The target was a FAS1-like dehydratase domain-containing protein from Chloroflexota, with this sequence: MSQDVYEKVVAMVDEEAGPFEAPNEINRAMIRHWCEAMQDGNPLYSDEEYAKKSKYSGIIAPPQMVQAFCMAPLWPKRERHDPLGKAVQMMIDAGYSGVVATTTSHEYFRPMYLGDRLSFTIKFVSVSPEKTTRLGTGHFLTSEYTYRNQDDEVVCIQPFTVLMFKPQV

The starting design was a 63-residue minibinder: MEYTLEDTAKLIDGTELLIIFTFYEKGGQEMVRVEKSERDNENAPWEPVQAFDAPAANFEGVF

Predicted structure:
């Protein structure tokens, strides 16, 4: 049973989904809210005159907002059919009910400017063989998010790994 | 219950950022501790640059 689901998940490696467009262009209101919550006073994010004199020649968004701009609307709810989500559901159905995010990172290649409209694609990159961890026996699943601007230029690449495990009895 | 989320970022100029979010409860209120660190490149040590605690409600709509 668990070997059978593993083989089905391995067969999904290299599946892609998207592009999924951000609901809004990059805007001052979202940047301001992020900076208030993060207590980030960097003038590149808020001071137009300062930003115009910088090497960016304009206001940029904090790099770590890339994911925030691309969150799906809370309403109306729309299903995003992506390969990681499908693999996760198959694993849950096979008894791997424990799910934890283990690692993520972001590499940025271009600034995000006011007015940019982001989009992203998701690629299911790998699933590990069975591993025994302190949480239980399971598999690590990795997806890669590639974020692009309206000119189809890569802004950020984000690998993301979850562990799916059977909790100890 | 305490839960930690780590976000590491490599910026365009090679600088790296680390933000650690620790979610916890204090006196019935959900709280977040945010710890920010930076380094010049992957070979340098992390240097702390900011840390603070705030109600989790302050982060609604941020992530």
């Amino acid at each position: 049973m668990s070997q059978d689901v593993y083989e089905k998940v391995v067969a999904m490696v290299d599946e892609e989904a998207g592009p999924f467009e951000a609901p809004n262009e990059i805007n001052r209101a979202m940047i301001r809210h992020w900076c208030e919550a993060m207590q980030d006073g960097n003038p590149l994010y808020s001071d137009e005159e300062y930003a115009k004199k910088s090497k960016y020649s304009g206001i940029i968004a904090p790099p770590q907002m890339v994911q925030a701009f691309c969150m799906a609307p809370l309403w109306p709810k729309r299903e995003r059919h992506d390969p990681l989500g499908k693999a996760v559901q198959m694993m849950i159905d096979a008894g791997y009910s424990g799910v934890v995010a283990t690692t993520t990172s972001h590499e940025y290649f271009r600034p995000m400017y006011l007015g940019d409209r982001l989009s992203f694609t998701i690629k299911f990159v790998s699933v590990s063989p069975e591993k025994t961890t302190r949480l239980g026996t399971g598999h690590f699943l990795t997806s890669e998010y590639t974020y692009r601007n309206q000119d189809d230029e890569v802004v950020c690449i984000q690998p993301f790994t979850v562990l799916m495990f059977k909790p100890q009895v | 219950m305490e839960y930690t989320l780590e976000d590491t970022a490599k910026l365009i100029d090679g600088t790296e950022l680390l933000i650690i979010f620790t979610f916890y409860e204090k006196g019935g209120q959900e709280m977040v501790r945010v710890e920010k660190s930076e380094r010049d490149n992957e070979n340098a040590p992390w240097e702390p640059v900011q840390a603070f605690d705030a109600p989790a409600a302050n982060f609604e709509g941020v992530f």

The site combined an exposed strand edge with a neighboring helical surface. The binder's first strand paired with the target's, Thr8 and Lys10 making backbone hydrogen bonds to target His106 and Lys10 also to Tyr108. Binder Ala9, Leu11 and Ile12 lay against a patch comprising target Pro63 and Tyr108 through Pro111. Nearby, binder Ile19, Phe21, Lys36 and Phe52 surrounded target Met38, while Phe59 and Val62 met the same helix around His33, Trp34 and Ala37.

All structures and outcomes here came from computation, and no affinity was measured. Each variant was compared with the parent sequence, meaning the best design up to that point.

The first variant, K10R with E60R, ranked level with the parent sequence. Arg10 kept the backbone bonds to target His106 and Tyr108, which need no particular side chain, but lost the contact with Glu107. Loop position 60 stayed clear of the target with either charge. The mutations were not kept.

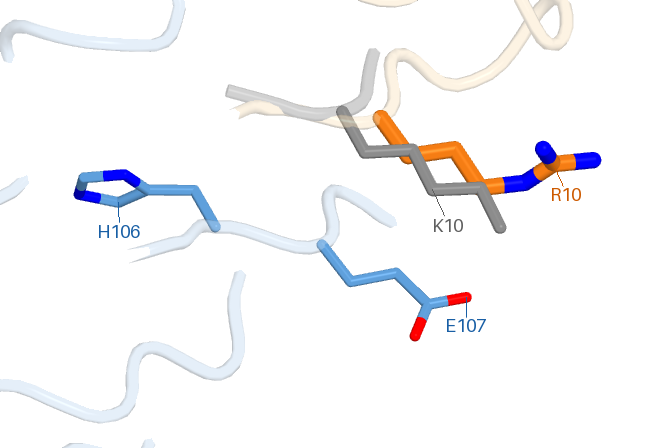
K10R beside target His106 and Glu107, with the old side chain gray, the new one orange and target residues blue. In every panel, a dashed line is a polar contact in that particular model; some don't hold up in repeat predictions, and the text doesn't count them.

T8L with V62W was predicted to be very harmful. The complex could not be modelled reliably, so the new contacts were unknown. Thr8 had paired with target His106, and Val62 had rested against His33, Trp34 and Ala37. Losing a strand-favoring threonine or crowding the helix with tryptophan might have been responsible.

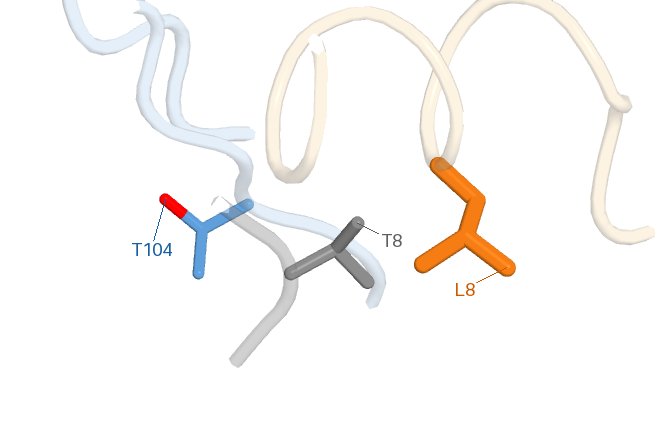
T8L near target Thr104, with the variant laid onto the parent's pose.

I19M with E60K left computed binding about where it was. In the second strand, Ile19 had touched target Met38 and Gln64, whereas the more flexible methionine met only Gln64. Lys60 found no partner. The parent sequence stayed unchanged.

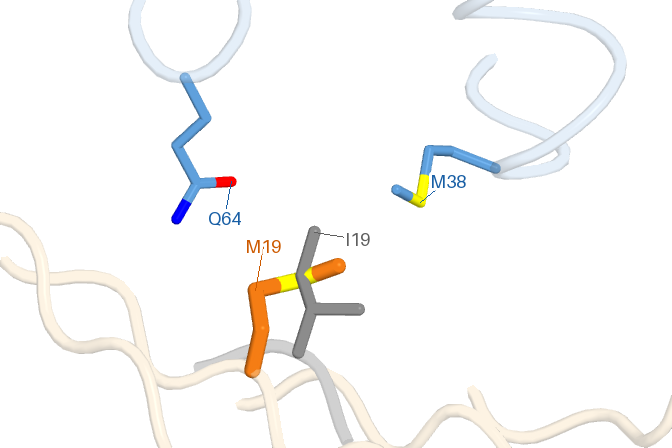
I19M with target Met38 and Gln64.

With F21G and K36R, computed binding fell sharply, and no dependable complex emerged. Both original side chains had lain against target Met38, and Lys36 had also hydrogen-bonded to its backbone. Glycine probably left a cavity and loosened the second strand, although arginine could have contributed.

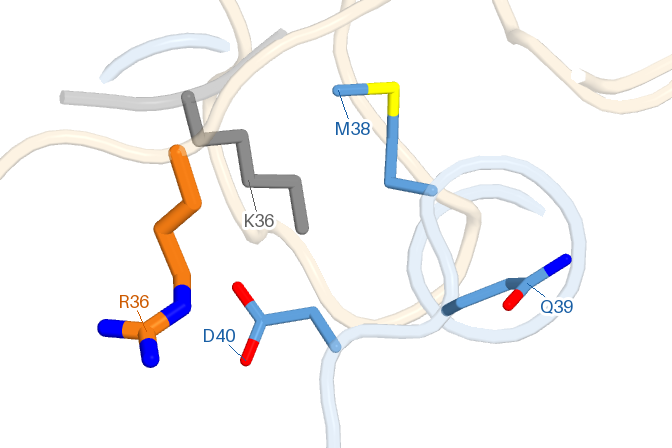
K36R near target Met38, Gln39 and Asp40, with the variant laid onto the parent's pose.

Y3F, T8K and K10Y together ranked far lower. All three fell in the first strand, where Tyr3 had made no consistent contact but Thr8 and Lys10 had supplied the pairing with the target. The binder's placement became too uncertain to say which mutation mattered.

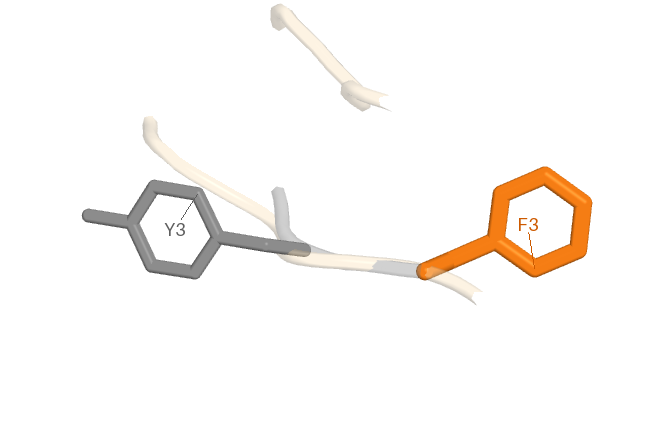
Y3F, with the variant laid onto the parent's pose and no target residue close enough to draw.

A9V with V62F was expected to enhance affinity greatly. Ala9 had reached only target Tyr108, but valine also met Pro63 and His106, while neighboring binder Leu11 gave up its contact with Tyr108. In the C-terminal loop, Phe62 lay against target His33 and Trp34, without valine's contact to Ala37. A branched residue filling space beside the paired strands and a ring against an aromatic patch were both plausible gains. This variant became the parent sequence.

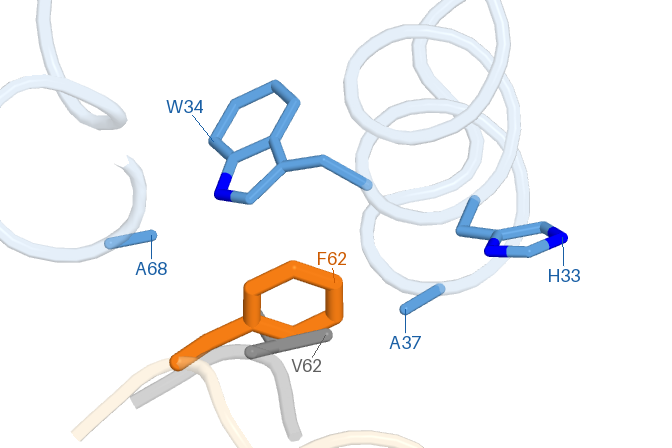
V62F among target His33, Trp34, Ala37 and Ala68, with the old binder laid onto the new pose.

K10Y with L17K ranked higher. Tyr10 preserved the backbone pairing and extended across target Ser105 as well as Glu107, as a flat ring can on a sheet surface. In the second strand, Leu17 had grazed target Pro63 and Gln64, and lysine instead brushed Tyr45 and Gln64, perhaps suiting that polar margin. Both mutations were carried forward.

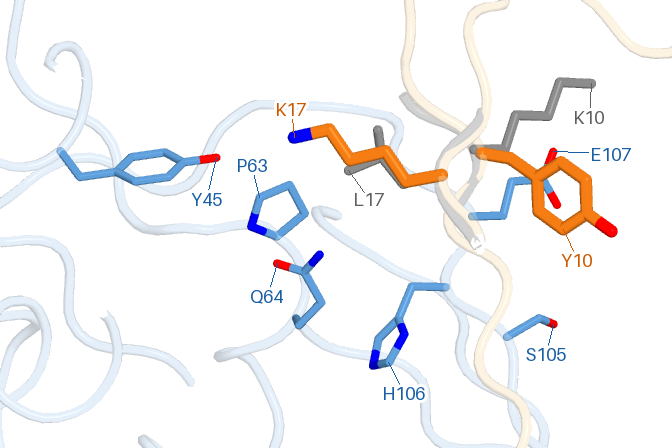
K10Y and L17K with target Tyr45, Pro63, Gln64 and Ser105 through Glu107.

Computed binding went down with E6A, D7P and F59L. In the parent sequence, the strand pairing by now extended to binder Glu6, which bonded to the backbone of target Thr102 and Thr104. Ala6 lost those bonds, Pro7 lacked aspartate's hydrogen bond to His106, and Pro7 and Val9 now paired with Thr104. The binder's first three residues also let go of the target. Proline, having no backbone NH, may have pushed the strand out of register. Leu59 retained phenylalanine's contacts with target Ala37 and Met38.

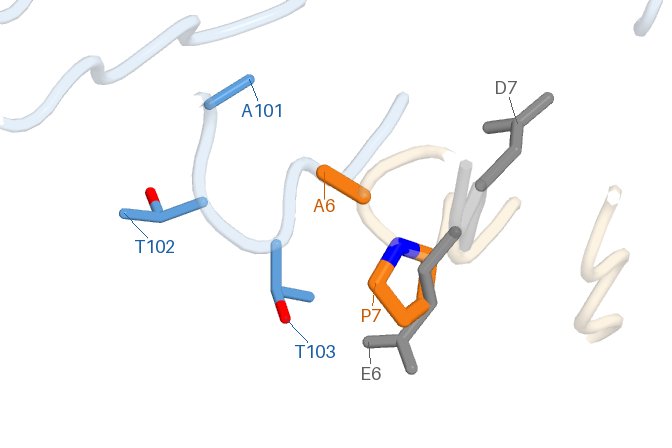
E6A and D7P near target Ala101, Thr102 and Thr103, with the old binder laid onto the new pose.

Y10K with D40E was predicted to be harmless, but offered no gain and was not kept. Lys10 retained the pairing and the contact with target Glu107 while losing Ser105, and loop position 40 remained away from the interface. Binder Lys17 gained a hydrogen bond to target Tyr45. Tyrosine at position 10 therefore seemed dispensable in this setting.

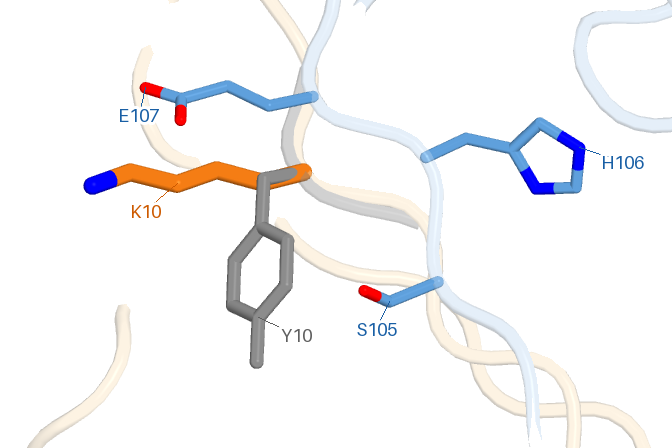
Y10K beside target Ser105, His106 and Glu107.

The variant carrying L5I, T8K and Y10K ranked lower. Leu5 had lain along target Ala101 through Thr103, whereas isoleucine made no lasting contact. Lys8 touched Ser105 and still paired with His106, but no longer with Thr104. Binder Glu2, Tyr3 and Glu6 lost interactions too, suggesting that the N-terminal end had peeled away. Since Y10K had just been tolerated, suspicion fell on the other two mutations.

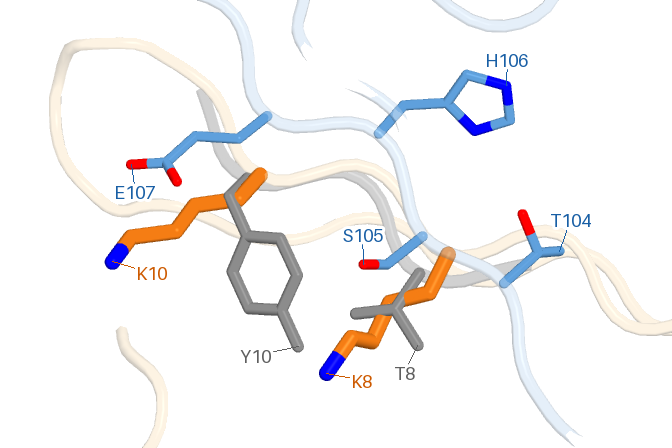
Y10K and T8K along target Thr104 through Glu107.

V34P with K36M was expected to reduce affinity. Both third-strand positions faced target Met38, and Pro34 actually made fuller contact than valine had. Met36 also lay against it, but lacked the amine through which lysine had bonded to its backbone. That loss, or proline's disturbance of the binder's sheet, could explain the decline.

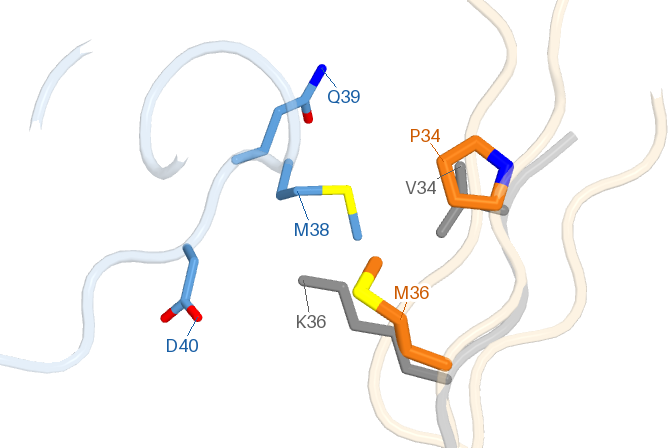
K36M and V34P near target Met38, Gln39 and Asp40.

F59G with F63Y was predicted to be harmful. Glycine removed the ring that had covered target Ala37 and Met38. The terminal residue, formerly skimming target Gln67 and Met71, now lightly touched Trp34, Met38, Gln64 and Thr104. Binder Val9, Tyr10 and Ile19 also lost contacts, though Tyr3 reached target Leu135. The hydrophobic tail appeared to have rearranged without replacing what Phe59 provided.

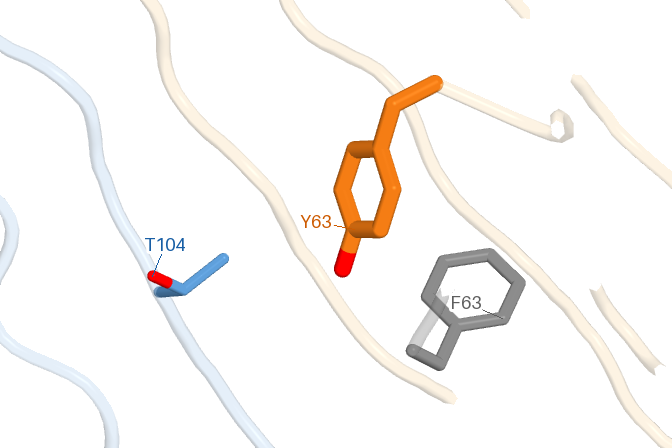
F63Y near target Thr104, with the old binder laid onto the new pose.

E2L, E6A and Q50K lowered computed binding. Leu2 kept the backbone hydrogen bond to target Arg134, and Ala6 kept the pairing with Thr102 and Thr104, so alanine was compatible with that register. In the fourth strand, Lys50 touched target Gln39 but lost glutamine's hydrogen bond to its backbone. This was the clearest local loss, although the shift toward positive charge might also have mattered.

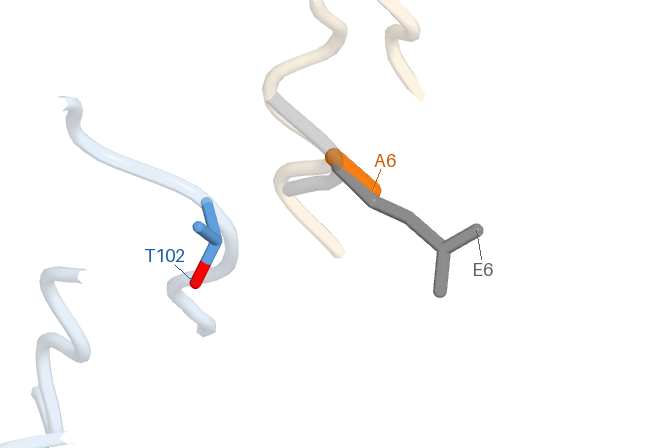
E6A beside target Thr102.

E6G with Q50L ranked much lower and gave no trustworthy model of the complex. Glu6 had paired with target Thr102 and Thr104, and glycine likely made that stretch too flexible. Leucine, meanwhile, had no polar group to reproduce the bond from Gln50 to target Gln39.

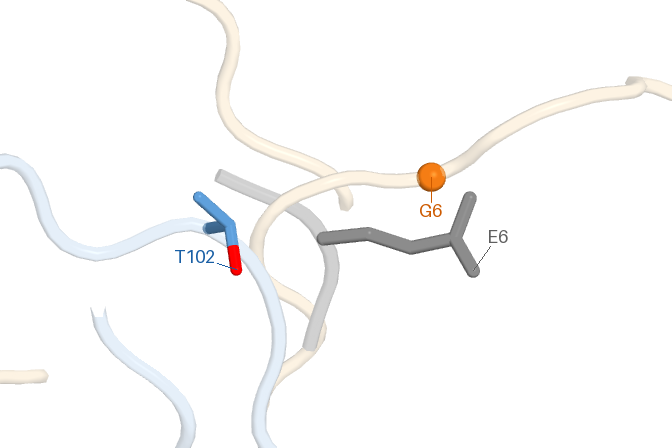
E6G near target Thr102, with the variant laid onto the parent's pose.

Computed binding went up with L11M, F21Y and V34I. Met11 lay against target Pro63, as leucine had. Around target Met38, the longer Ile34 turned a glancing contact into a firm one, while Tyr21 only brushed Met38 and Trp34, where phenylalanine had sat squarely against Met38. A better fit around that methionine was possible, but no mutation could be credited separately. All three entered the parent sequence.

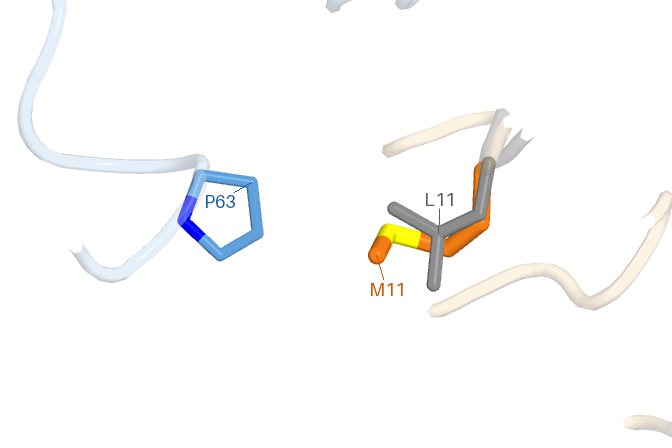
L11M beside target Pro63.

K17A with Q50N ranked lower. Ala17 lost lysine's light contact with target Tyr45, and binder Tyr10 slipped off Ser105. Asparagine kept an amide at position 50 but, being a methylene shorter, only grazed target Met38 and Gln39 and made no bond to the Gln39 backbone. Reach seemed to matter as well as polarity.

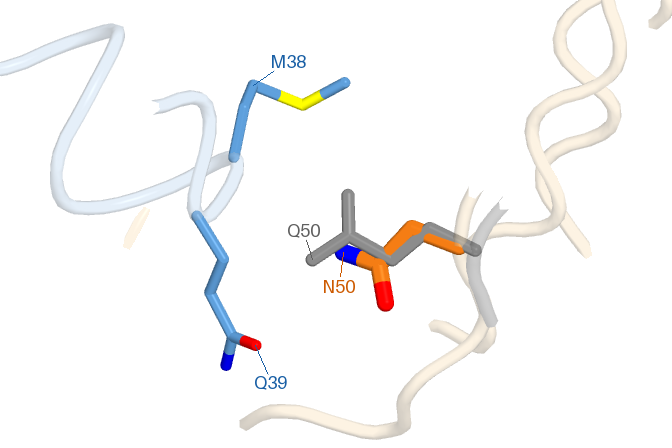
Q50N with target Met38 and Gln39.

M1Q with I19L was expected to reduce affinity. The N-terminal methionine had rested on target Leu135, while the polar glutamine merely skimmed Arg134. Leu19 retained isoleucine's contact with target Gln64. The lost hydrophobic contact was the visible change, though leucine's weaker preference for strands could have played a part.

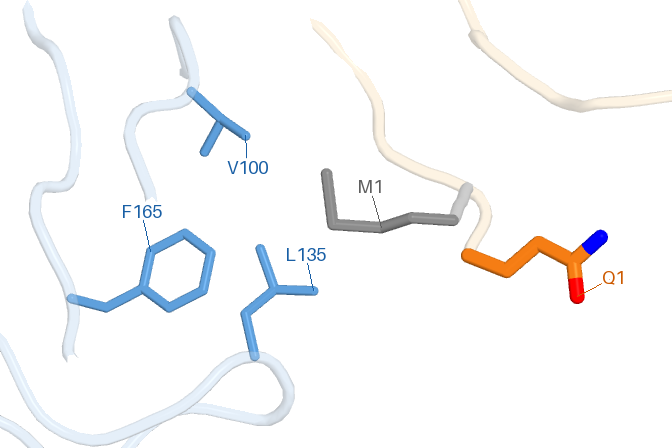
M1Q near target Val100, Leu135 and Phe165.

V9F with Y21M was predicted to be harmful. Phe9 still met target His106 and Tyr108 but exchanged Pro63 for Gln64, and binder Glu6 lost its backbone bond to Thr102, as though the larger ring had displaced the strand. Met21 also lost tyrosine's light contacts with target Trp34 and Met38. The parent sequence was retained.

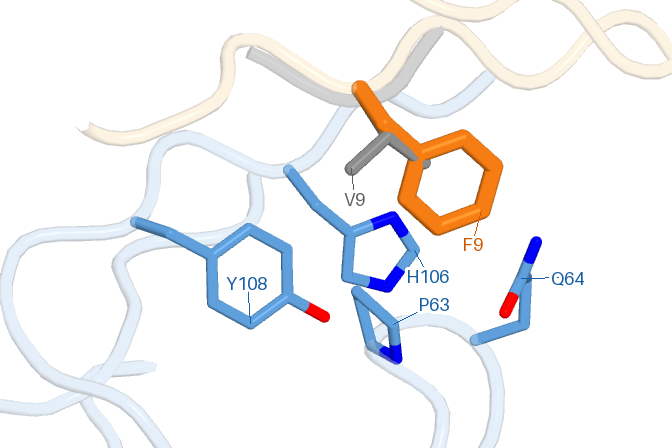
V9F among target Pro63, Gln64, His106 and Tyr108.

The best design overall carried A9V, K10Y, L11M, L17K, F21Y, V34I and V62F. It ranked far higher than the start, and its interface was predicted with confidence: MEYTLEDTVYMIDGTEKLIIYTFYEKGGQEMVRIEKSERDNENAPWEPVQAFDAPAANFEGFF

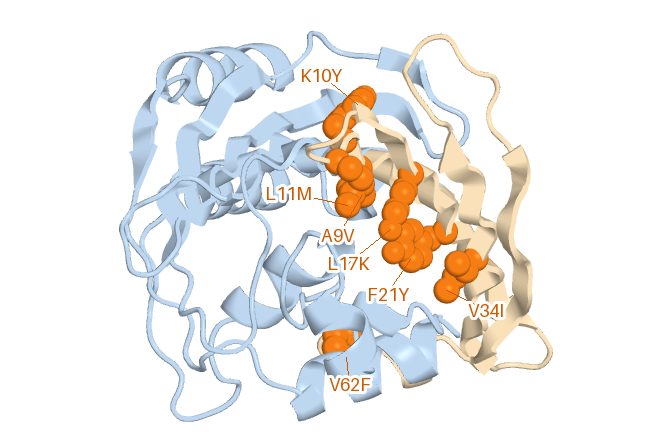
The final complex, with the target pale blue, the binder pale orange and side chains that differ from the start shown as orange spheres.

The predictions favored, first, an unbroken strand pairing binder positions 6, 8 and 10 with the target edge from Thr102 to Tyr108. Thr8 and Asp7, the latter bonding to target His106, were worth keeping, while position 10 accepted tyrosine, lysine or arginine. Beside this strand, the preferred side chains were a compact, branched valine at 9, methionine or leucine at 11 against target Pro63, and Ile12 against Tyr108 through Pro111. Hydrophobic Met1 and Leu5 held the N-terminal end against target Leu135 and Ala101 through Thr103.

On the helical side, the predictions favored hydrophobic cover for target Met38 from Ile34, Phe52 and Phe59, an aromatic residue at 21, and phenylalanine at 62 against target His33 and Trp34. Lys36 and Gln50 supplied polar groups long enough to reach the backbone of target Met38 and Gln39, and every variant that replaced either ranked lower. Loop positions 40 and 60 appeared to matter little. Although mutations were always tested in combination, the pattern argued against glycine or proline in the strands, replacing Thr8, a large ring at 9, and stripping away the side chains around target Met38.